The target is the DNA recombination and repair protein Rad51-like C-terminal domain-containing protein from Prosthecobacter sp.

Target sequence: MVPGRLVEIVGLATSLVIQQFLHGQKAALIDGADAFEPASLNAADLLRLLWIRCSKASEAIRAADLLLRDGNLPIVLIDLRLLPQRELFALPSSVWHRLRMLAERGGAAVAVFSPCKIVACAAQRWMSDGRHSPASIGLAA

Starting minibinder: MSADEKLVENLRKEFEGEVEINPFWELPSESKSLEEQKKEVEKKLEATEKKYEEAKKKGASEKELKWLESEIESHKALIKALERDIEEERRRQ

Predicted starting complex, target first:
């Protein structure tokens, strides 16, 4: 993950890839999907994790905003995949521009896991199948 | 108060119980042996299980019970991870 950048990851389950995003660093997971399995991580990675479980898009955004304003976490993961899509589409685009600005200001690497394309201002967008999206998708970044 | 503790406090004030906030950071320090860490988590698990049963008897809200269940689940997952790491450590010695 790249510090100070907000990326969107479409269709990929957080639990399958979370270890690849941690890199031995402190992180927060804002889990709107109720799909994270803590036992999938070793103890050291768990001890560096803040897990926030929410059920509404507004809750996820409020948590992300507070974490990024705080500015002390290098990694913020936001899993929106199972939140009601009507709530996700109702979010004004200014929400995403603000989160991107906060990430740039504080140097946090932010990944948004979404069920479909919703973050227009994402620096990069990764599609789980790699077939329908911008060709710039790279899992190694 | 550390920066991590302030962050968690600010999250708890912001949400006032609307979301589950599970800071694994408040669990045992990495400076302790893995076995000591496991014992501390087991004590916290037991205490949380007692809280859950008491809340259930008092007819606590579904939201409050969900928070306690989540905390229990987190402690159990950490114990499993510690058990795995302890076994691995013993094989190297």
């Amino acid at each position: 993950m790249v510090p100070g950048r907000l990326v969107e990851i479409v269709g990929l389950a957080t639990s399958l890839v979370i270890q690849q995003f941690l890199h031995g660093q402190k992180a927060a997971l804002i889990d709107g999907a109720d799909a994270f399995e803590p036992a999938s991580l070793n103890a050291a990675d768990l001890l560096r994790l803040l897990w926030i479980r929410c059920s509404k898009a507004s809750e996820a955004i409020r948590a992300a905003d507070l974490l990024l304003r705080d500015g002390n976490l290098p990694i913020v993961l936001i899993d929106l995949r199972l939140l009601p899509q009507r709530e996700l589409f109702a979010l004004p685009s200014s929400v995403w521009h603000r989160l991107r600005m906060l990430a740039e200001r504080g140097g946090a690497a932010v990944a948004v896991f979404s069920p479909c394309k919703i973050v227009a201002c994402a620096a990069q967008r990764w599609m789980s199948d790699g077939r329908h999206s911008p060709a710039s998708i790279g899992l190694a970044a | 108060m550390s920066a991590d503790e302030k962050l968690v406090e600010n999250l708890r004030k912001e949400f006032e119980g609307e979301v589950e906030i599970n800071p694994f950071w408040e669990l045992p320090s990495e400076s302790k042996s893995l076995e000591e860490q496991k014992k501390e988590v087991e004590k916290k698990l037991e205490a949380t299980e007692k809280k859950y049963e008491e809340a259930k008897k008092k007819g606590a809200s579904e939201k409050e019970l969900k928070w306690l269940e989540s905390e229990i689940e987190s402690h159990k997952a950490l114990i499993k991870a510690l058990e795995r790491d302890i076994e691995e450590e013993r094989r190297r010695q």

All structures and effects on binding described here are computational predictions, not measurements.

## Design 1: V19D

The binder mutation V19D has a negative predicted effect, so the starting design remains the incumbent. V19 sits in a loop, resting against the target's I52, C54 and E59. The mutant cannot be placed reliably, but aspartate would bring a charge to a partly hydrophobic patch, next to another carboxylate, which probably explains the loss.

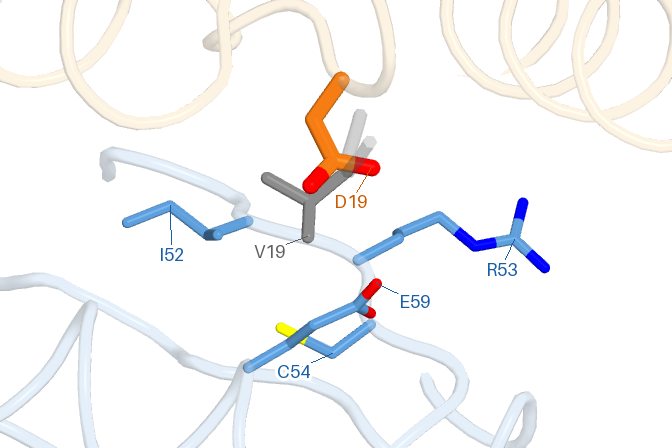
V19D near target I52, R53, C54 and E59, with the old side chain gray, the new one orange and target residues blue. Each close-up shows one of several predicted models, with close polar atoms joined by dashes; the text counts only contacts that most of the models share.

## Design 2: A3P

For A3P the predicted effect is positive, and this becomes the incumbent. Alanine and proline both merely graze the target's N72, so the contacts do not explain the gain. Proline is often comfortable at the start of a helix and may steady the binder's first one.

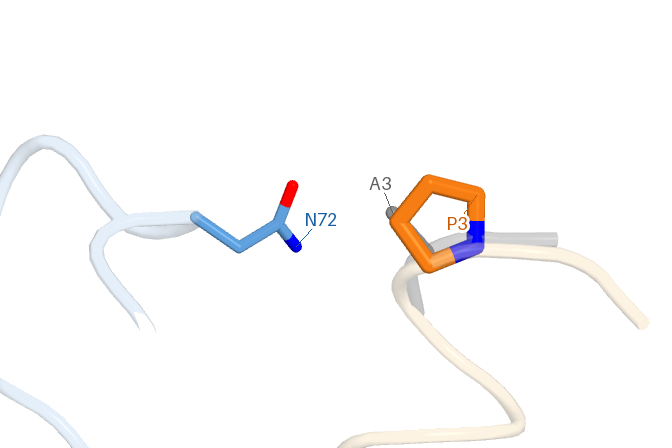
A3P beside target N72.

## Design 3: E30Y

E30Y has a strongly negative predicted effect and is dropped. In the incumbent, this loop glutamate forms a salt bridge with the target's R48. Tyrosine removes the charge and adds a bulky ring, but with no dependable model of the complex, this design alone cannot say which matters.

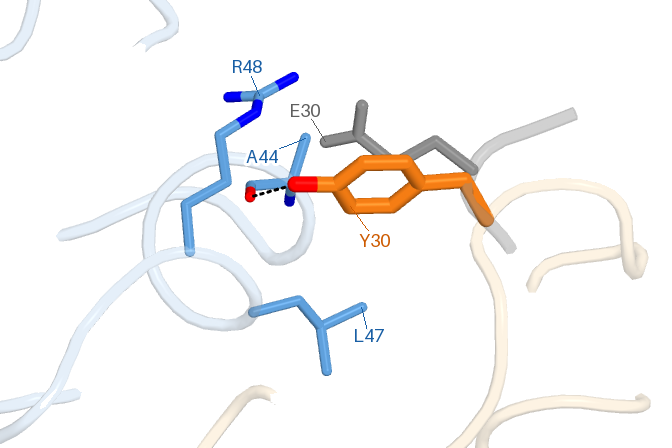
E30Y with target A44, L47 and R48.

## Design 4: E14M and E30N

Together, E14M and E30N are predicted to be about neutral, and the incumbent stays. In the first helix, M14 gives up the salt bridge to target R62 but keeps its backbone hydrogen bond to that arginine, and lies against both R62 and L66. N30 loses the bridge to target R48 and only brushes L47.

Either these bridges are dispensable or methionine's packing compensates. Losing the charge at binder position 30 may therefore not be the whole problem with tyrosine.

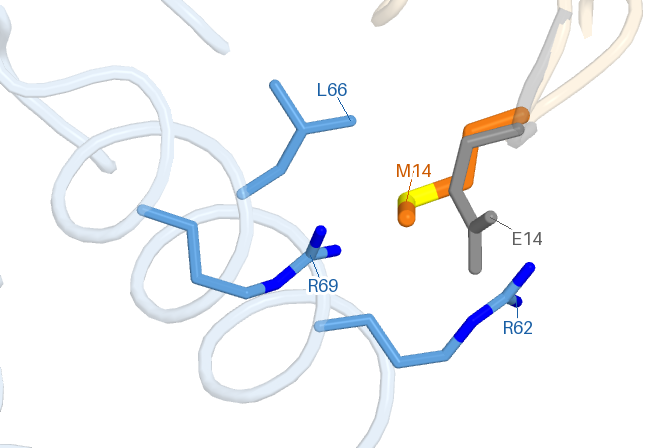
E14M with target R62, L66 and R69.

## Design 5: L11F and F15L

The predicted effect of L11F with F15L is negative, and neither is kept. These residues share a face of the binder's first helix, L11 meeting target I52 and L66, and F15 covering E59, R62 and A63. The mutant's placement is uncertain. Since the swap preserves overall hydrophobicity, I suspect that where the bulk sits matters.

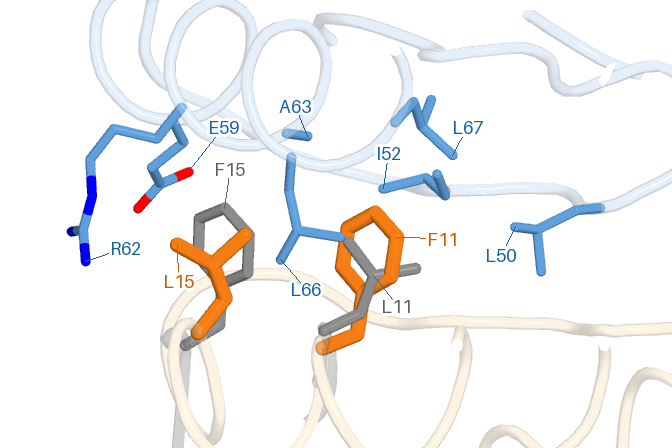
L11F and F15L among target L50, I52, E59, R62, A63, L66 and L67.

## Design 6: D4H and A81I

Combining D4H and A81I gives a positive predicted effect and a new incumbent. H4 trades a salt bridge with target K26 for a hydrogen bond to the backbone of N72, while staying against the lysine. In the binder's third helix, A81 hardly reached the target, whereas I81 nestles against P38, A39, N42, A43 and L46. Filling that space is an attractive explanation, though neither mutation is tested alone.

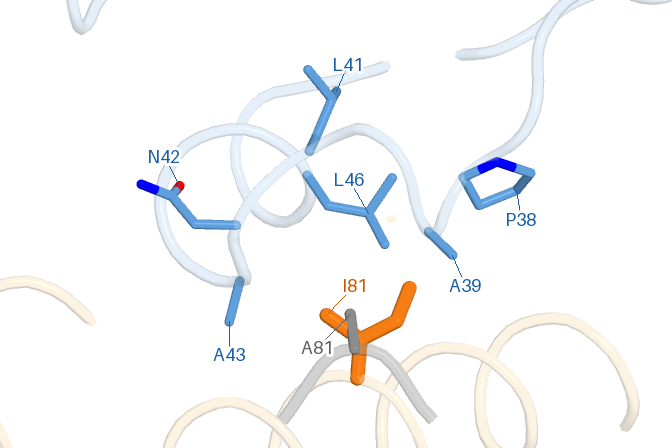
A81I with target P38, A39, L41, N42, A43 and L46.

## Design 7: L11F and E14D

With L11F and E14D, the predicted effect is negative and the incumbent stands. F11 retains leucine's contacts with target I52 and L66 and adds A63 and L67. The shorter D14 keeps the backbone hydrogen bond to target R62 but loses the salt bridge. Touching more residues need not mean fitting better: the ring may crowd the site, or aspartate may lack the necessary reach.

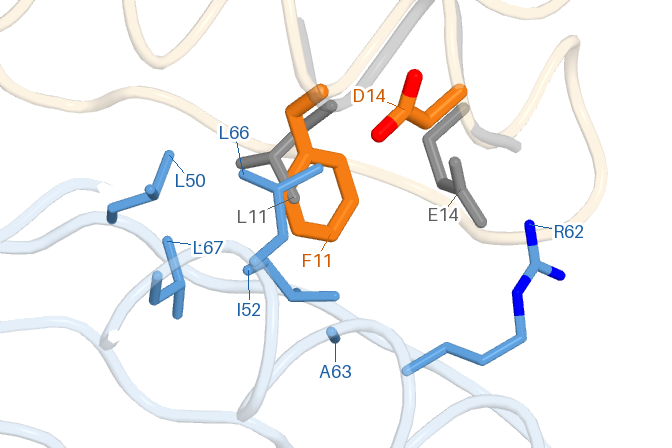
L11F and E14D with target L50, I52, R62, A63, L66 and L67.

## Design 8: L7E and L27A

L7E and L27A come out strongly negative in the prediction and are discarded. L7, in the binder's first helix, lies against target L67, D70 and L73, while L27, in a loop, only skims target K26. No reliable arrangement emerges for the mutant. L7E is the likelier cause, as it would put an acid between leucines and beside an aspartate.

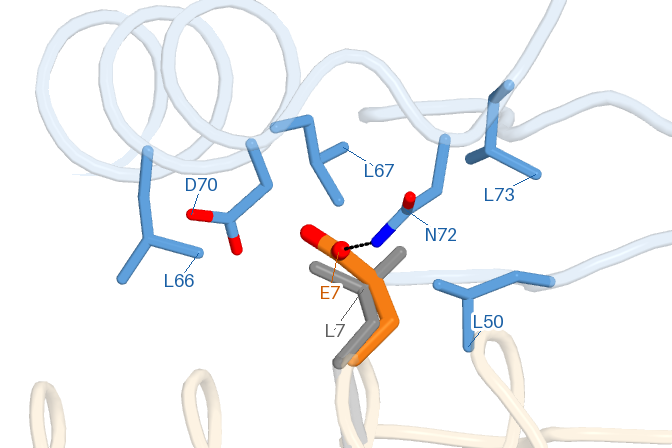
L7E with target L50, L66, L67, D70, N72 and L73.

## Design 9: L11F and E18M

Pairing L11F with E18M has a large negative predicted effect, leaving the incumbent in place. Methionine cannot make the salt bridge that the binder's loop residue E18 forms with target R62, and the complex is too uncertain to read new contacts from. Every design with F11 has lost ground, which suggests leucine better suits target I52 and L66, although another mutation always accompanies it.

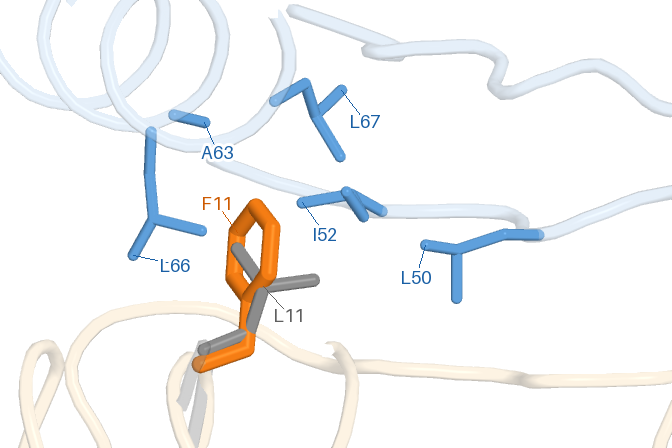
L11F with target L50, I52, A63, L66 and L67.

## Design 10: E9N and P23N

For E9N with P23N the predicted effect is strongly positive, and both are carried forward. Position 9, in the first helix, has no consistent target contact before or after. In the binder's strand, P23 only grazed target L49 and L50, whereas N23 settles against L50. Binder N22 also gains a hydrogen bond to target R53, and V8 and N10 now reach L50 and L66, respectively.

Replacing proline frees the backbone and may let the strand sit better along the target's, though E9N could contribute too.

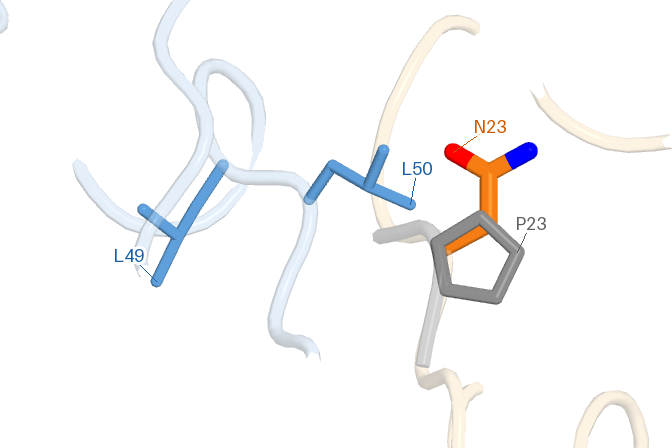
P23N beside target L49 and L50.

## Design 11: H4I and E14N

H4I plus E14N is strongly negative in its predicted effect, and the incumbent holds. H4, which now hydrogen bonds to target K26, becomes an isoleucine with no lasting contact. N14 keeps the backbone hydrogen bond to target R62 and the contact with L66, but loses the salt bridge. Methionine was tolerated without that bridge, so asparagine's shortness or the loss of histidine may matter more than charge.

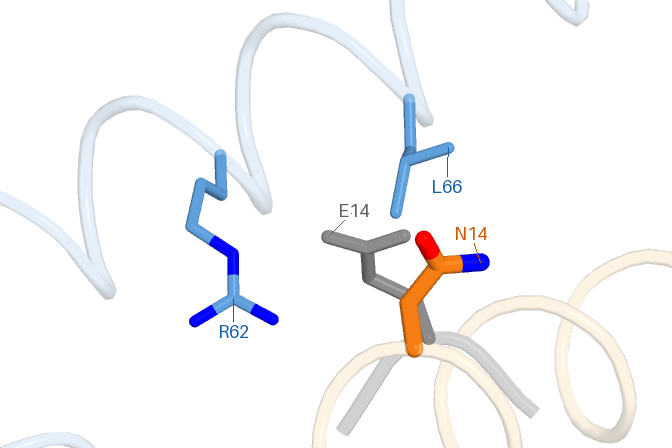
E14N with target R62 and L66.

## Design 12: L7R and I81L

The prediction for L7R with I81L is strongly negative, so both are set aside. R7 gains a salt bridge with target D70 and a hydrogen bond to the backbone of G71, but leaves L73, and binder H4 loses target K26. L81 picks up target L41 and L46 while giving up P38. The new polar bonds may be poor compensation for leucine's hydrophobic fit at position 7, though the changed branching at 81 could also hurt.

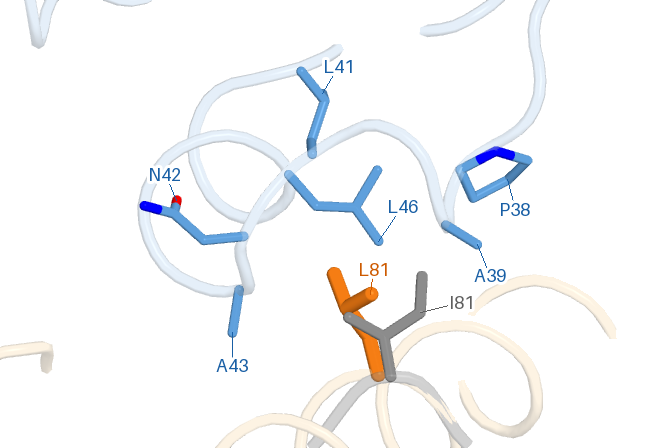
I81L with target P38, A39, L41, N42, A43 and L46.

## Design 13: F15W

On its own, F15W has a large negative predicted effect and is not kept. Tryptophan retains the contacts with target E59, R62 and A63 and extends to L66. Around it, however, binder N10 loses L66, L11 loses I52, and E18 loses its bridge to R62. The larger ring seems to disturb its neighbors' fit.

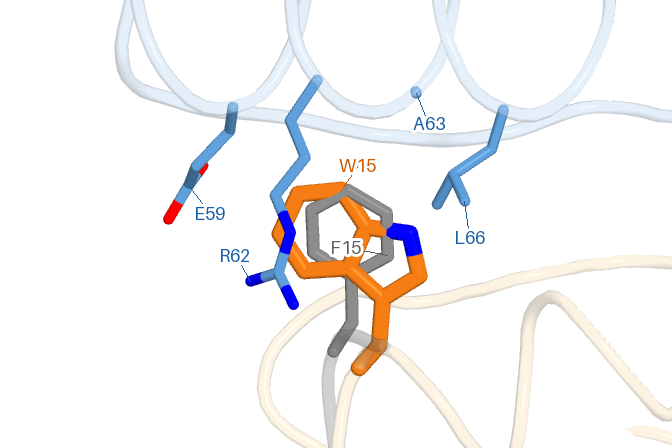
F15W with target E59, R62, A63 and L66.

## Design 14: E14Q and F24V

E14Q and F24V leave the incumbent unchanged, as their predicted effect is strongly negative. F24, just past the binder's strand, lies against target L46, L47 and W51 and shares a backbone hydrogen bond with L49. The mutant has no trustworthy placement. Glutamine would forfeit the bridge to target R62, but I lean toward F24V as the cause, since valine would leave much of that hydrophobic surface uncovered.

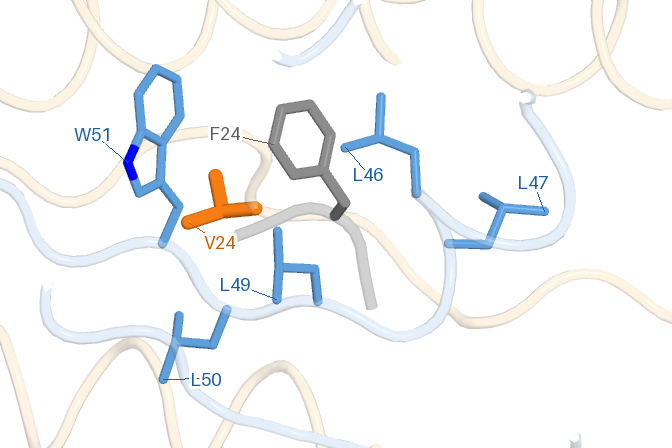
F24V laid onto the earlier design's pose, with target L46, L47, L49, L50 and W51.

## Design 15: H4Y and F15Y

Introducing H4Y and F15Y gives a strongly negative predicted effect, and neither is retained. Y4 still touches target K26 but exchanges its hydrogen bond there for one to the N72 backbone. Y15 keeps phenylalanine's contacts and adds hydrogen bonds to the backbone of target E59 and A63. These contacts do not explain the loss, though burying a hydroxyl against helical backbone that is already hydrogen bonded may cost more than it returns.

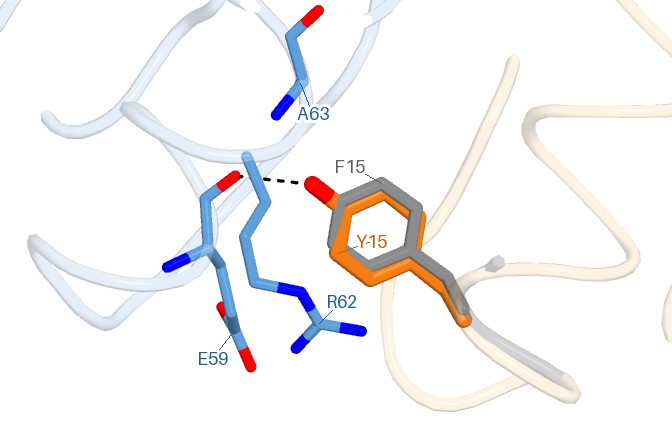
F15Y with target E59, R62 and A63.

## Design 16: F15P and D85E

The predicted effect of F15P with D85E is strongly negative, and the incumbent remains. D85, in the binder's third helix, touches target N42 and hydrogen bonds to the backbone of A43. The mutant complex is too doubtful to interpret. Glutamate might overreach, but proline is the stronger suspect, removing the ring that covers target E59, R62 and A63 and probably distorting the first helix.

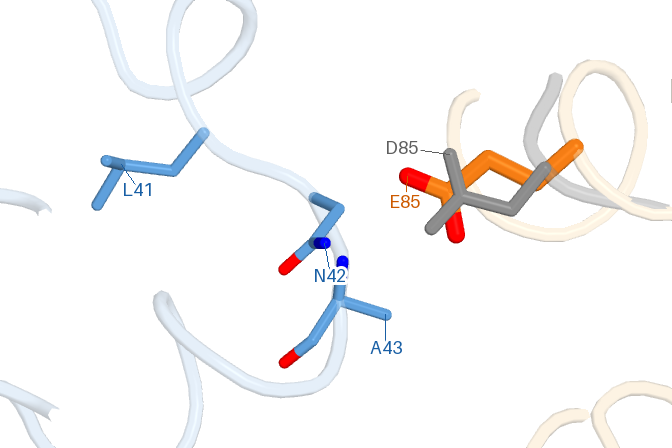
D85E laid onto the earlier design's pose, with target L41, N42 and A43.

## Design 17: E20Q and P28G

E20Q with P28G produces a strongly positive predicted effect and takes over as the incumbent. In the binder's strand, Q20 preserves the backbone pairing and packing with target R53, replacing the salt bridge with a hydrogen bond. G28, like the proline before it, only brushes target L47, but nearby binder E26 gains a backbone hydrogen bond with that residue. A more flexible loop may allow this, although the two mutations cannot be separated.

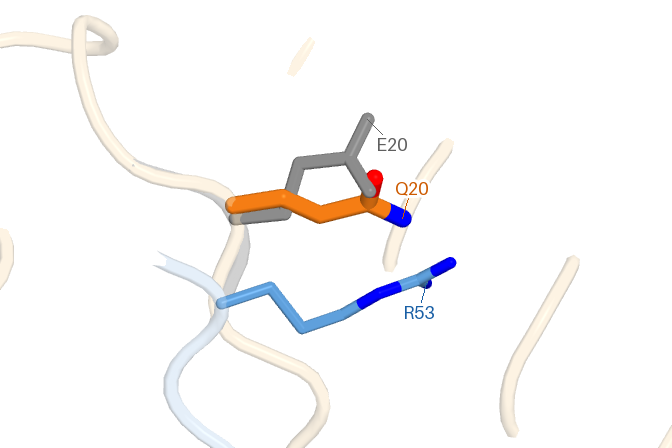
E20Q beside target R53.

## What the target wants

The best design overall is design 17, carrying A3P, D4H, E9N, E20Q, P23N, P28G and A81I. Its interface is modelled with confidence, and it is predicted to bind far better than the start.

Final sequence: MSPHEKLVNNLRKEFEGEVQINNFWELGSESKSLEEQKKEVEKKLEATEKKYEEAKKKGASEKELKWLESEIESHKALIKILERDIEEERRRQ

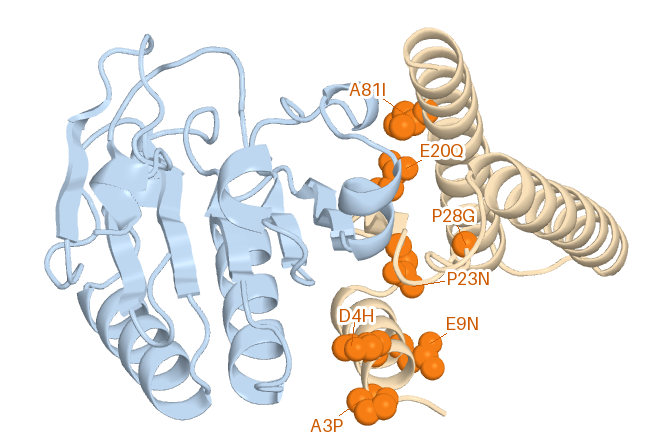
The whole final complex, with the target pale blue, the binder pale orange and side chains that differ from the start as orange spheres.

The predictions favor a binder that pairs its backbone along the target's strand, with Q20, N22, F24 and E26 bonding to target R53, W51, L49 and L47, respectively. The designs that replace the prolines at 23 and 28 make the largest gains, each alongside another mutation, while proline is welcome at position 3.

On either side, they favor well-fitted hydrophobic side chains. Binder L7, L11, F15 and V19 cover the surface around target I52, C54, A63, L66, L67 and L73. Binder F24 and W25 flank the strand, and L78, I81 and L82 gather around target A43. The evidence argues against charge at 7 or 19, extra bulk at 11 and a small residue at 24, and no replacement tried for F15 does as well. Only the V19D and F15W penalties isolate these positions.

At the rim, the predictions favor keeping histidine at 4 near target K26, a long side chain such as glutamate or methionine at 14 near R62, and glutamate or asparagine rather than tyrosine at 30 near R48. Individual salt bridges appear negotiable, and added contacts are best avoided when they come at the expense of the hydrophobic fit.